# Shaping a nanobody against Cas2

The target is the CRISPR-associated endoribonuclease Cas2 from the PVC group.

Target sequence: MLTVIAYDIADQRRLARIARVCEDYGMRVQYSVFECYLEPDRVDELWNKLEDELDLEEDRIVAYTLDAKCAKKIRTAGTMVCSERVVCYLV

Starting nanobody, numbered sequentially along the chain: EVQLLESGGGEVQPGGSLRLSCAASGFTVGERRTSWYRQAPGKQREWVSTIRSDGSTEYAESVKGRFTISRDNAKNTLYLQMSSLRAEDTAVYYCAKVGFEEYGPVWEPRMYWGQGTLVTVKP

Folding the sequences together gives this model.
């Protein structure tokens, strides 16, 4: 199961902490977008850590869960680092 | 299901003390950030204090030095110890928590609130 996390965090310190949390669970594919291939219990761990950091008055975050069929349809262009199921490009 | 239930509110004299409790279910208080908010009559709800998963605490400037947030992980309960109470502290007090909810393939965070407990500081 692929979990795609996208966020817009207002505070610079919270932004850094949220990014560090996400880096333990997946690969950064844009400045504020991560692709995480996770089992359900690992997803719950990730939610708990993100809940600790978020300020819902200033921050936005959403996650999408994709099955294998939907994940295969992801289109990319440019110098993007994709999740581990796709060959990464050196730029 | 996340549920939060506040108790311990009541009437106190200026300069008095009161301890609020928030019994939690559906999550472990000691592993999660939890907060206190308050709403005075006719005012917007305002943040009071937060305790984070690591135990670090933060306070609104208006309550620093007078209020202490704490928790008892064995009882799964959040506390707010209030001292040196003033008339402006009169409000309904709420405990709150961020949690993620699932809507089909989408997960979004929301705030979970208790029903509140009234604190009245007599004039």
């Amino acid at each position: 199961m692929l979990t795609v996390i996208a966020y817009d965090i207002a505070d610079q310190r919270r932004l850094a902490r949220i990014a560090r949390v996400c880096e333990d669970y997946g690969m950064r594919v844009q400045y504020s977008v991560f692709e995480c291939y996770l089992e359900p219990d690992r997803v719950d761990e990730l939610w708990n850590k993100l809940e600790d950091e978020l300020d819902l008055e200033e921050d936005r975050i959403v996650a999408y869960t994709l099955d294998a069929k939907c994940a295969k349809k992801i289109r990319t262009a440019g110098t993007m680092v994709c999740s581990e199921r796709v060959v990464c490009y050196l730029v | 299901e996340v549920q939060l239930l506040e108790s311990g509110g009541g009437e106190v004299q200026p300069g008095g003390s009161l301890r609020l409790s928030c019994a939690a279910s559906g999550f472990t208080v000691g592993e999660r950030r939890t907060s206190w908010y308050r709403q005075a009559p006719g005012k917007q709800r305002e943040w009071v204090s937060t305790i984070r998963s690591d135990g670090s605490t933060e306070y609104a400037e208006s309550v620093k030095g007078r209020f202490t947030i704490s928790r008892d992980n064995a009882k799964n309960t959040l506390y707010l110890q209030m001292s040196s109470l003033r008339a402006e502290d009169t409000a309904v007090y709420y405990c709150a928590k961020v949690g993620f909810e699932e809507y089909g393939p989408v997960w979004e965070p929301r705030m979970y609130w208790g029903q509140g407990t009234l604190v009245t500081v007599k004039p």

Every structure here is a computed model, and every outcome is predicted from such models rather than measured.

## CDR3 and CDR1 along the target helix

What happens if the binder takes F100R in CDR3? The predicted effect is strongly negative. F100 nestles among the target's W47, L50, E51, L54 and I61, and its backbone hydrogen-bonds to E51. With arginine, no reliable binding arrangement emerges, probably because this largely hydrophobic pocket is a costly place to bury a charge. The starting design remains the running best.

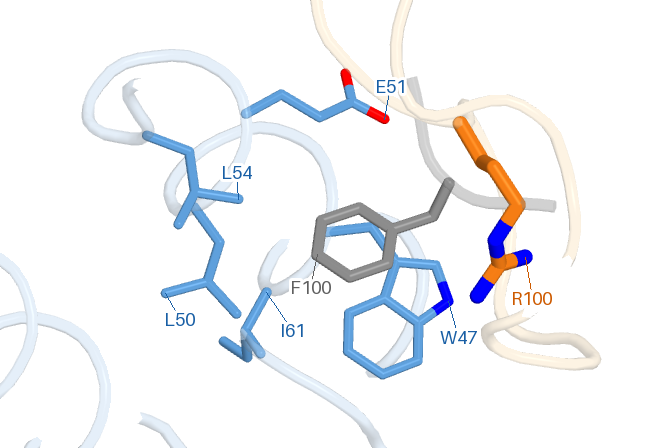
F100R overlaid on the earlier pose, with the old side chain gray, the new one orange, and target W47, L50, E51, L54 and I61 blue. In every panel, a dashed line is a polar contact in that particular model; a bond that most other predictions lack is treated as absent in the text.

How does M111D, further along CDR3, fare? It is predicted to be very harmful. Methionine rests against the target's L56, whereas the aspartate variant cannot be placed with confidence. A short, charged side chain is presumably a poor partner for leucine, so M111 stays.

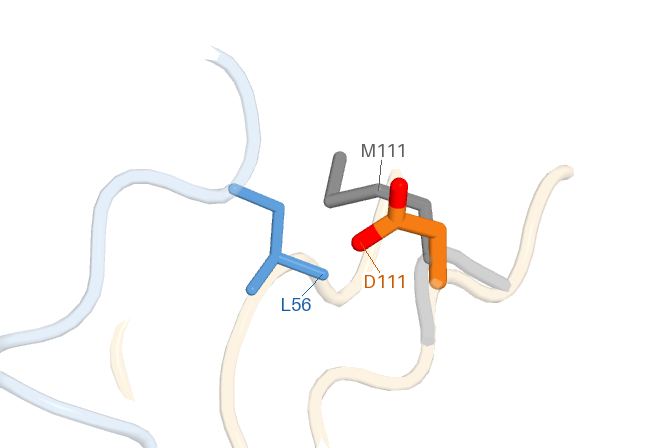
M111D overlaid on the earlier pose, beside target L56.

What about R32Q in the binder's CDR1? The predicted effect is sharply negative, and the mutation is dropped. Arginine lies against the target's N48, hydrogen-bonds to it and forms a salt bridge with E51. Neutral glutamine cannot make that bridge, but the variant's placement is too uncertain to pin the outcome on charge.

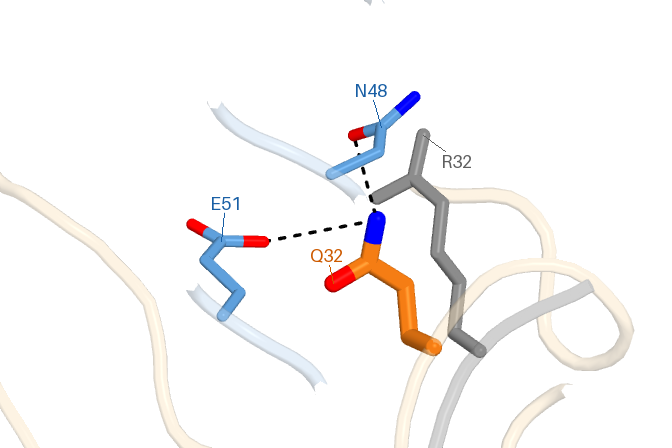
R32Q with target N48 and E51.

Suppose CDR3 carries V98T instead: what follows? This is predicted to be very harmful, so valine stays. It sits against the target's E51 and L56, and with threonine the complex becomes uncertain. The two side chains have nearly the same shape, which suggests that the cost lies in exchanging a methyl group for a polar hydroxyl.

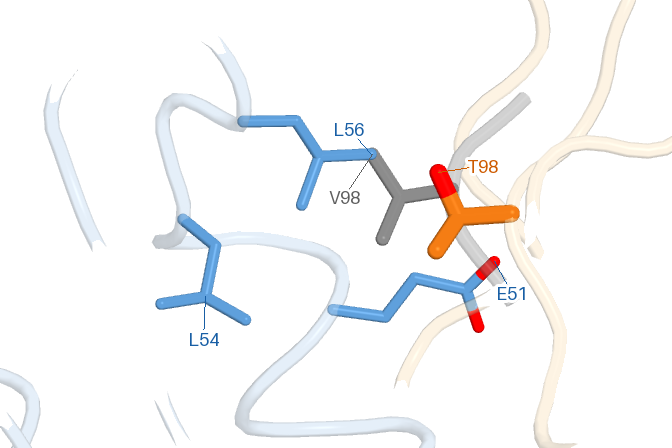
V98T with target E51, L54 and L56.

Where does the binder mutation F100Y lead? Its predicted effect is negative, though milder than that of arginine, and F100 is retained. Tyrosine keeps the ring that fits between the target's W47, L50, L54 and I61, yet it yields no dependable model. The pocket may lack either room or a partner for the added hydroxyl.

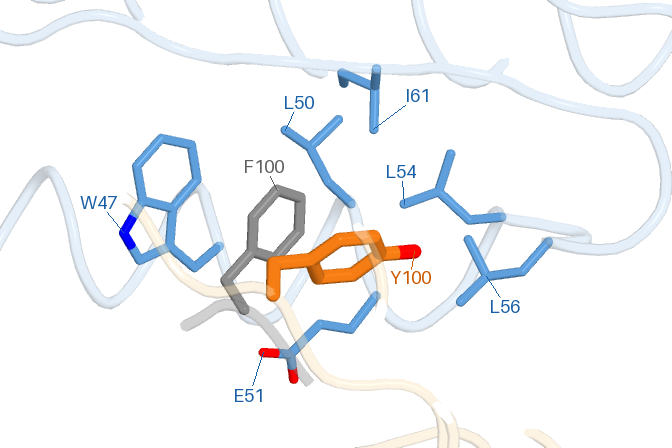
F100Y overlaid on the earlier pose, among target W47, L50, E51, L54, L56 and I61.

And R33N, back in CDR1? It is predicted to be highly harmful and is set aside. R33 leans on the target's D52, bonds to it through its own backbone, and hydrogen-bonds to the backbone of target L54. Asparagine may be too short to reach that far, although there is no trustworthy complex to confirm it.

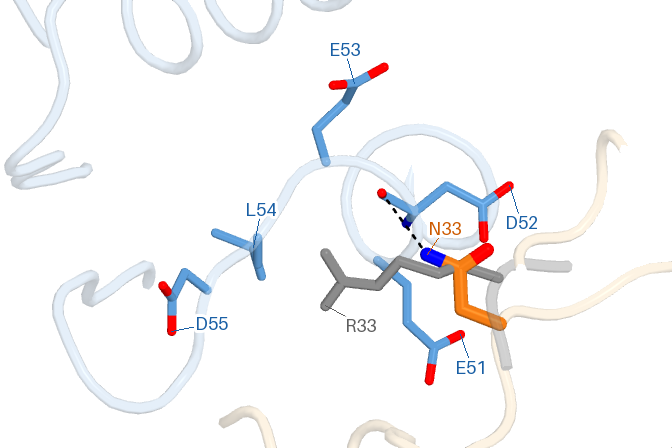
R33N with target E51, D52, E53, L54 and D55.

What does G99I do in CDR3? The predicted effect is strongly negative, so glycine remains. G99 only grazes the target's E51, and that slight contact does not explain why the variant has no clear placement. One possibility is that isoleucine, which branches right beside the backbone, distorts the loop next to the binder's F100.

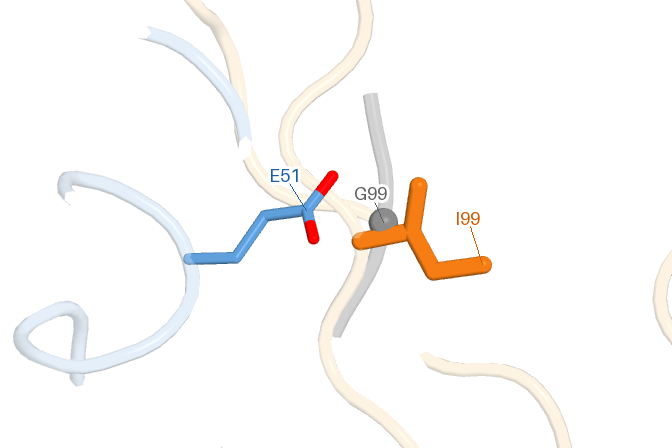
G99I overlaid on the earlier pose, near target E51.

How does R32N in CDR1 compare with the running best? It is predicted to be harmless, with no gain to carry forward. Arginine's hydrogen bond to target N48 and salt bridge to E51 give way to faint contacts with N48, E51 and D52. The charge therefore seems dispensable here, and the contacts leave open why asparagine is tolerated when glutamine is not.

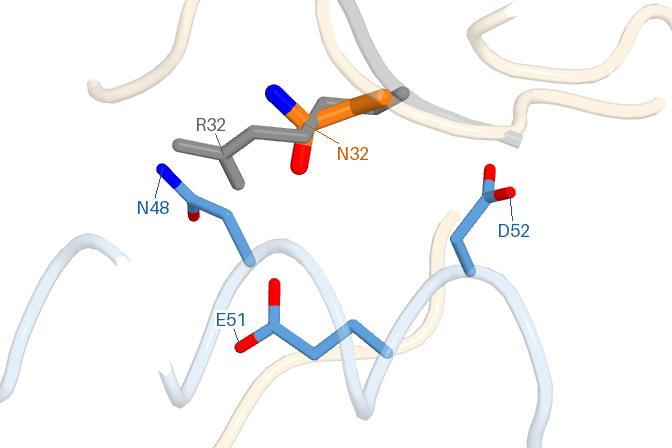
R32N with target N48, E51 and D52.

## The target strand and the leucine loop

What comes of P105T in CDR3? The mutation is predicted to be very harmful and is not kept. Proline makes a backbone-to-backbone hydrogen bond with T65 on the target's strand, while the threonine variant finds no convincing position. Threonine could in principle make the same bond, so a change in loop shape is a plausible cause.

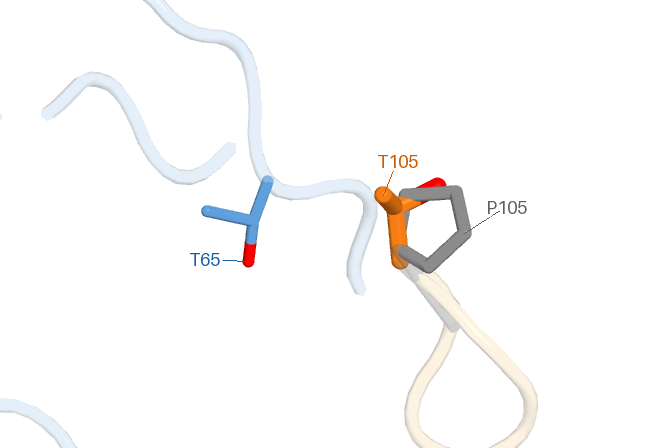
P105T with target T65.

What if the binder takes V98I? The predicted effect is strongly positive, and this variant becomes the running best. Isoleucine keeps valine's contacts with the target's E51 and L56 and also reaches L54, so its extra carbon probably fills a gap beside these loop leucines. Elsewhere, binder R52 settles against target D52, and binder R32 loses its hydrogen bond to target N48.

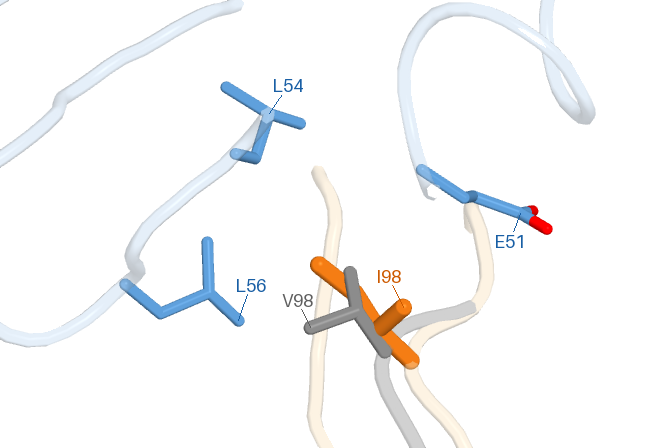
V98I with target E51, L54 and L56.

From there, how does I98K turn out? It is predicted to be severely harmful, and I98 stays. Isoleucine's fit against the target's E51, L54 and L56 gives way to an unreliable complex. Lysine might have paired with E51, but together with the threonine round, this result suggests that the site needs a nonpolar side chain.

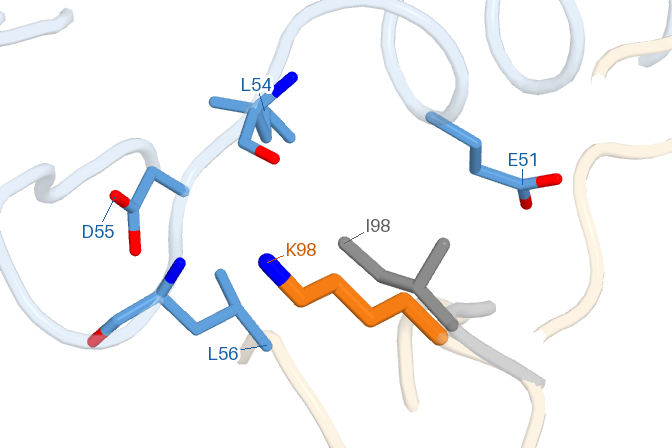
I98K overlaid on the earlier pose, with target E51, L54, D55 and L56.

## The pocket and its rim

What is the effect of F100L in the binder? The prediction is strongly negative, leaving phenylalanine in place. Leucine is hydrophobic too, but it gives no credible arrangement at the pocket lined by the target's W47, L50, L54 and I61. The size and flat face of the ring appear to matter as well as its nonpolar character.

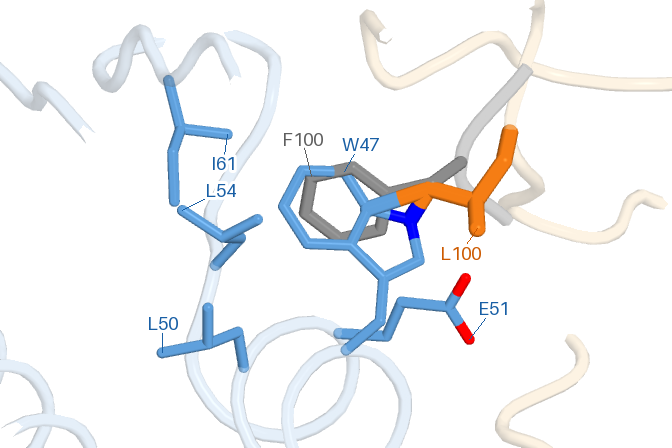
F100L among target W47, L50, E51, L54 and I61.

How about R32S in CDR1? It is predicted to be harmful and is dropped. In the running best, R32 forms salt bridges with the target's D44 and E51 and rests on N48, whereas serine merely brushes N48. Binder E31 also loses its backbone bond to target N48, and binder I98 loses touch with target L54. Serine may be too small to keep this edge seated.

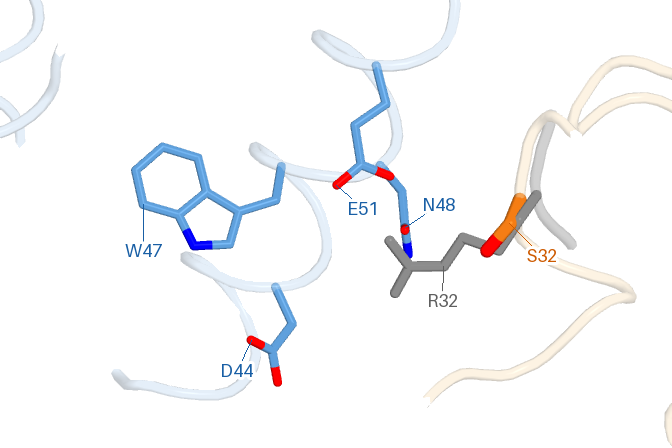
R32S with target D44, W47, N48 and E51.

What does G99R bring to CDR3? Its predicted effect is neutral, so the running best keeps glycine. Like glycine, arginine hardly meets the target's E51, which suggests that bulk alone is no obstacle here. Binder R32 trades its bridge to target E51 for a hydrogen bond to N48, binder R52 nears the like-charged target R17, and binder M111 leaves target L56.

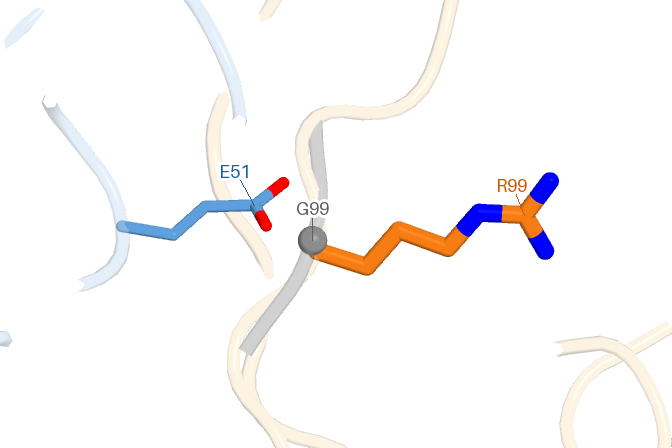
G99R near target E51.

## Backbone contacts and the acidic surface

Where does P105N take the binder? It is predicted to be helpful, and it joins I98 in the running best. Asparagine makes the same backbone hydrogen bonds to the target's T65 as proline does just before the change, so the contacts do not account for the gain. Perhaps it suits a turn in CDR3 better than proline or threonine.

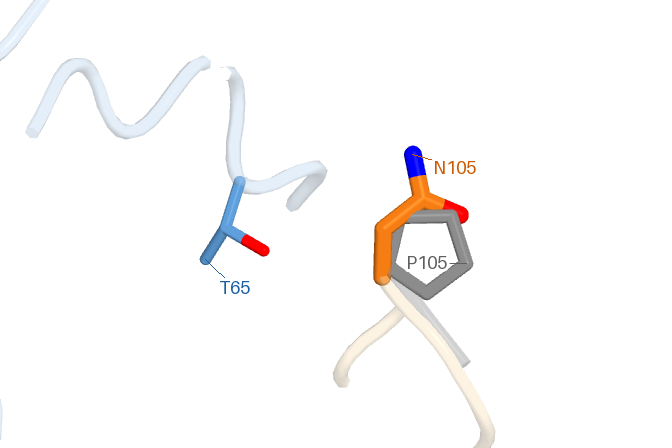
P105N with target T65.

What happens with G99S in the same loop? The mutation is predicted to be harmless but brings no advantage, and it is left behind. Serine, like glycine, only skims the target's E51. Binder R33 gains a hydrogen bond to the backbone of target D52, while binder M111 slips off target L56.

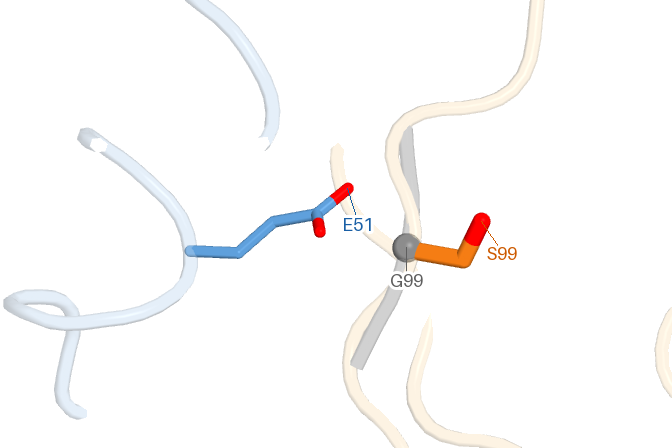
G99S near target E51.

And what of S53E in CDR2? The predicted effect is strongly negative, so serine stays. S53 hydrogen-bonds to the target's D52 through both backbone and side chain. Glutamate keeps the backbone bond but sets one negative charge beside another, and repulsion is the likely cost. CDR1 shifts too: R32 and R33 lose bonds to target E51 and gain others to N48 and D52 respectively, while binder E31 lets go of target N48.

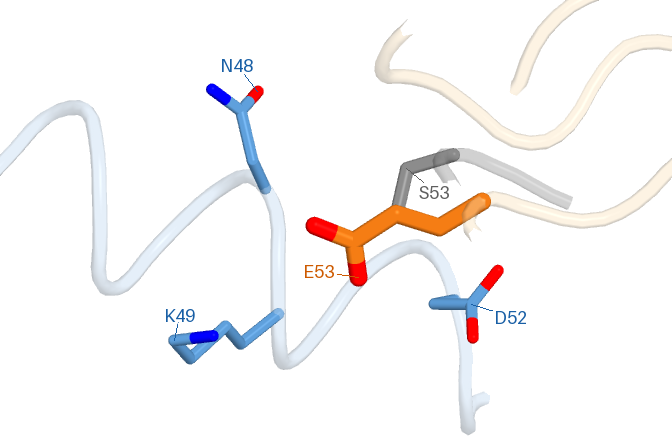
S53E with target N48, K49 and D52.

## The whole interface

The best design overall carries V98I and P105N, and their combined predicted effect relative to the start is strongly positive.

Final sequence: EVQLLESGGGEVQPGGSLRLSCAASGFTVGERRTSWYRQAPGKQREWVSTIRSDGSTEYAESVKGRFTISRDNAKNTLYLQMSSLRAEDTAVYYCAKIGFEEYGNVWEPRMYWGQGTLVTVKP

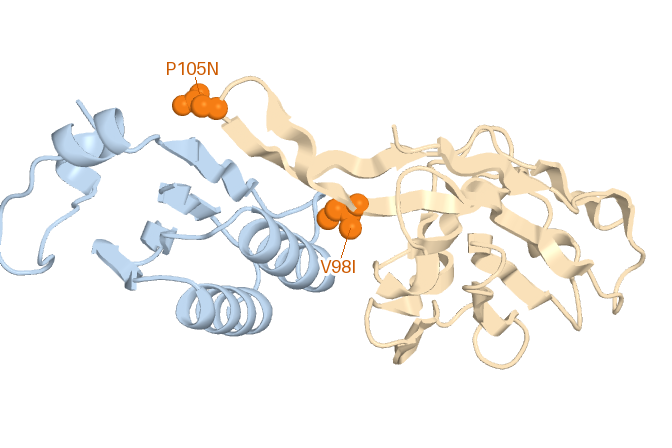
The final complex, with the target pale blue, the binder pale orange, and the side chains changed by V98I and P105N as orange spheres.

What, then, does this target want from a binder? The predictions favor a closely fitted hydrophobic center in CDR3, with phenylalanine at 100 in the pocket beside the target's W47 and isoleucine at 98 against its L54 and L56. The binder's W107, P109 and M111 cover more of this surface, though of these only M111 is varied. Along the target's strand, binder residues 105 and 107 pair backbones with T65 and A63, and asparagine is the favored choice at 105.

Around that center, the predictions favor polar partners for the acidic helix: the binder's R33 and S53 at target D52, and arginine or asparagine at binder position 32. Binder position 99 accepts glycine, serine or arginine. The models disfavor polar or charged side chains at 98, any of the tested replacements for F100, an acid at 53 or 111, glutamine or serine at 32, asparagine at 33, and the beta-branched residues tried at 99 and 105.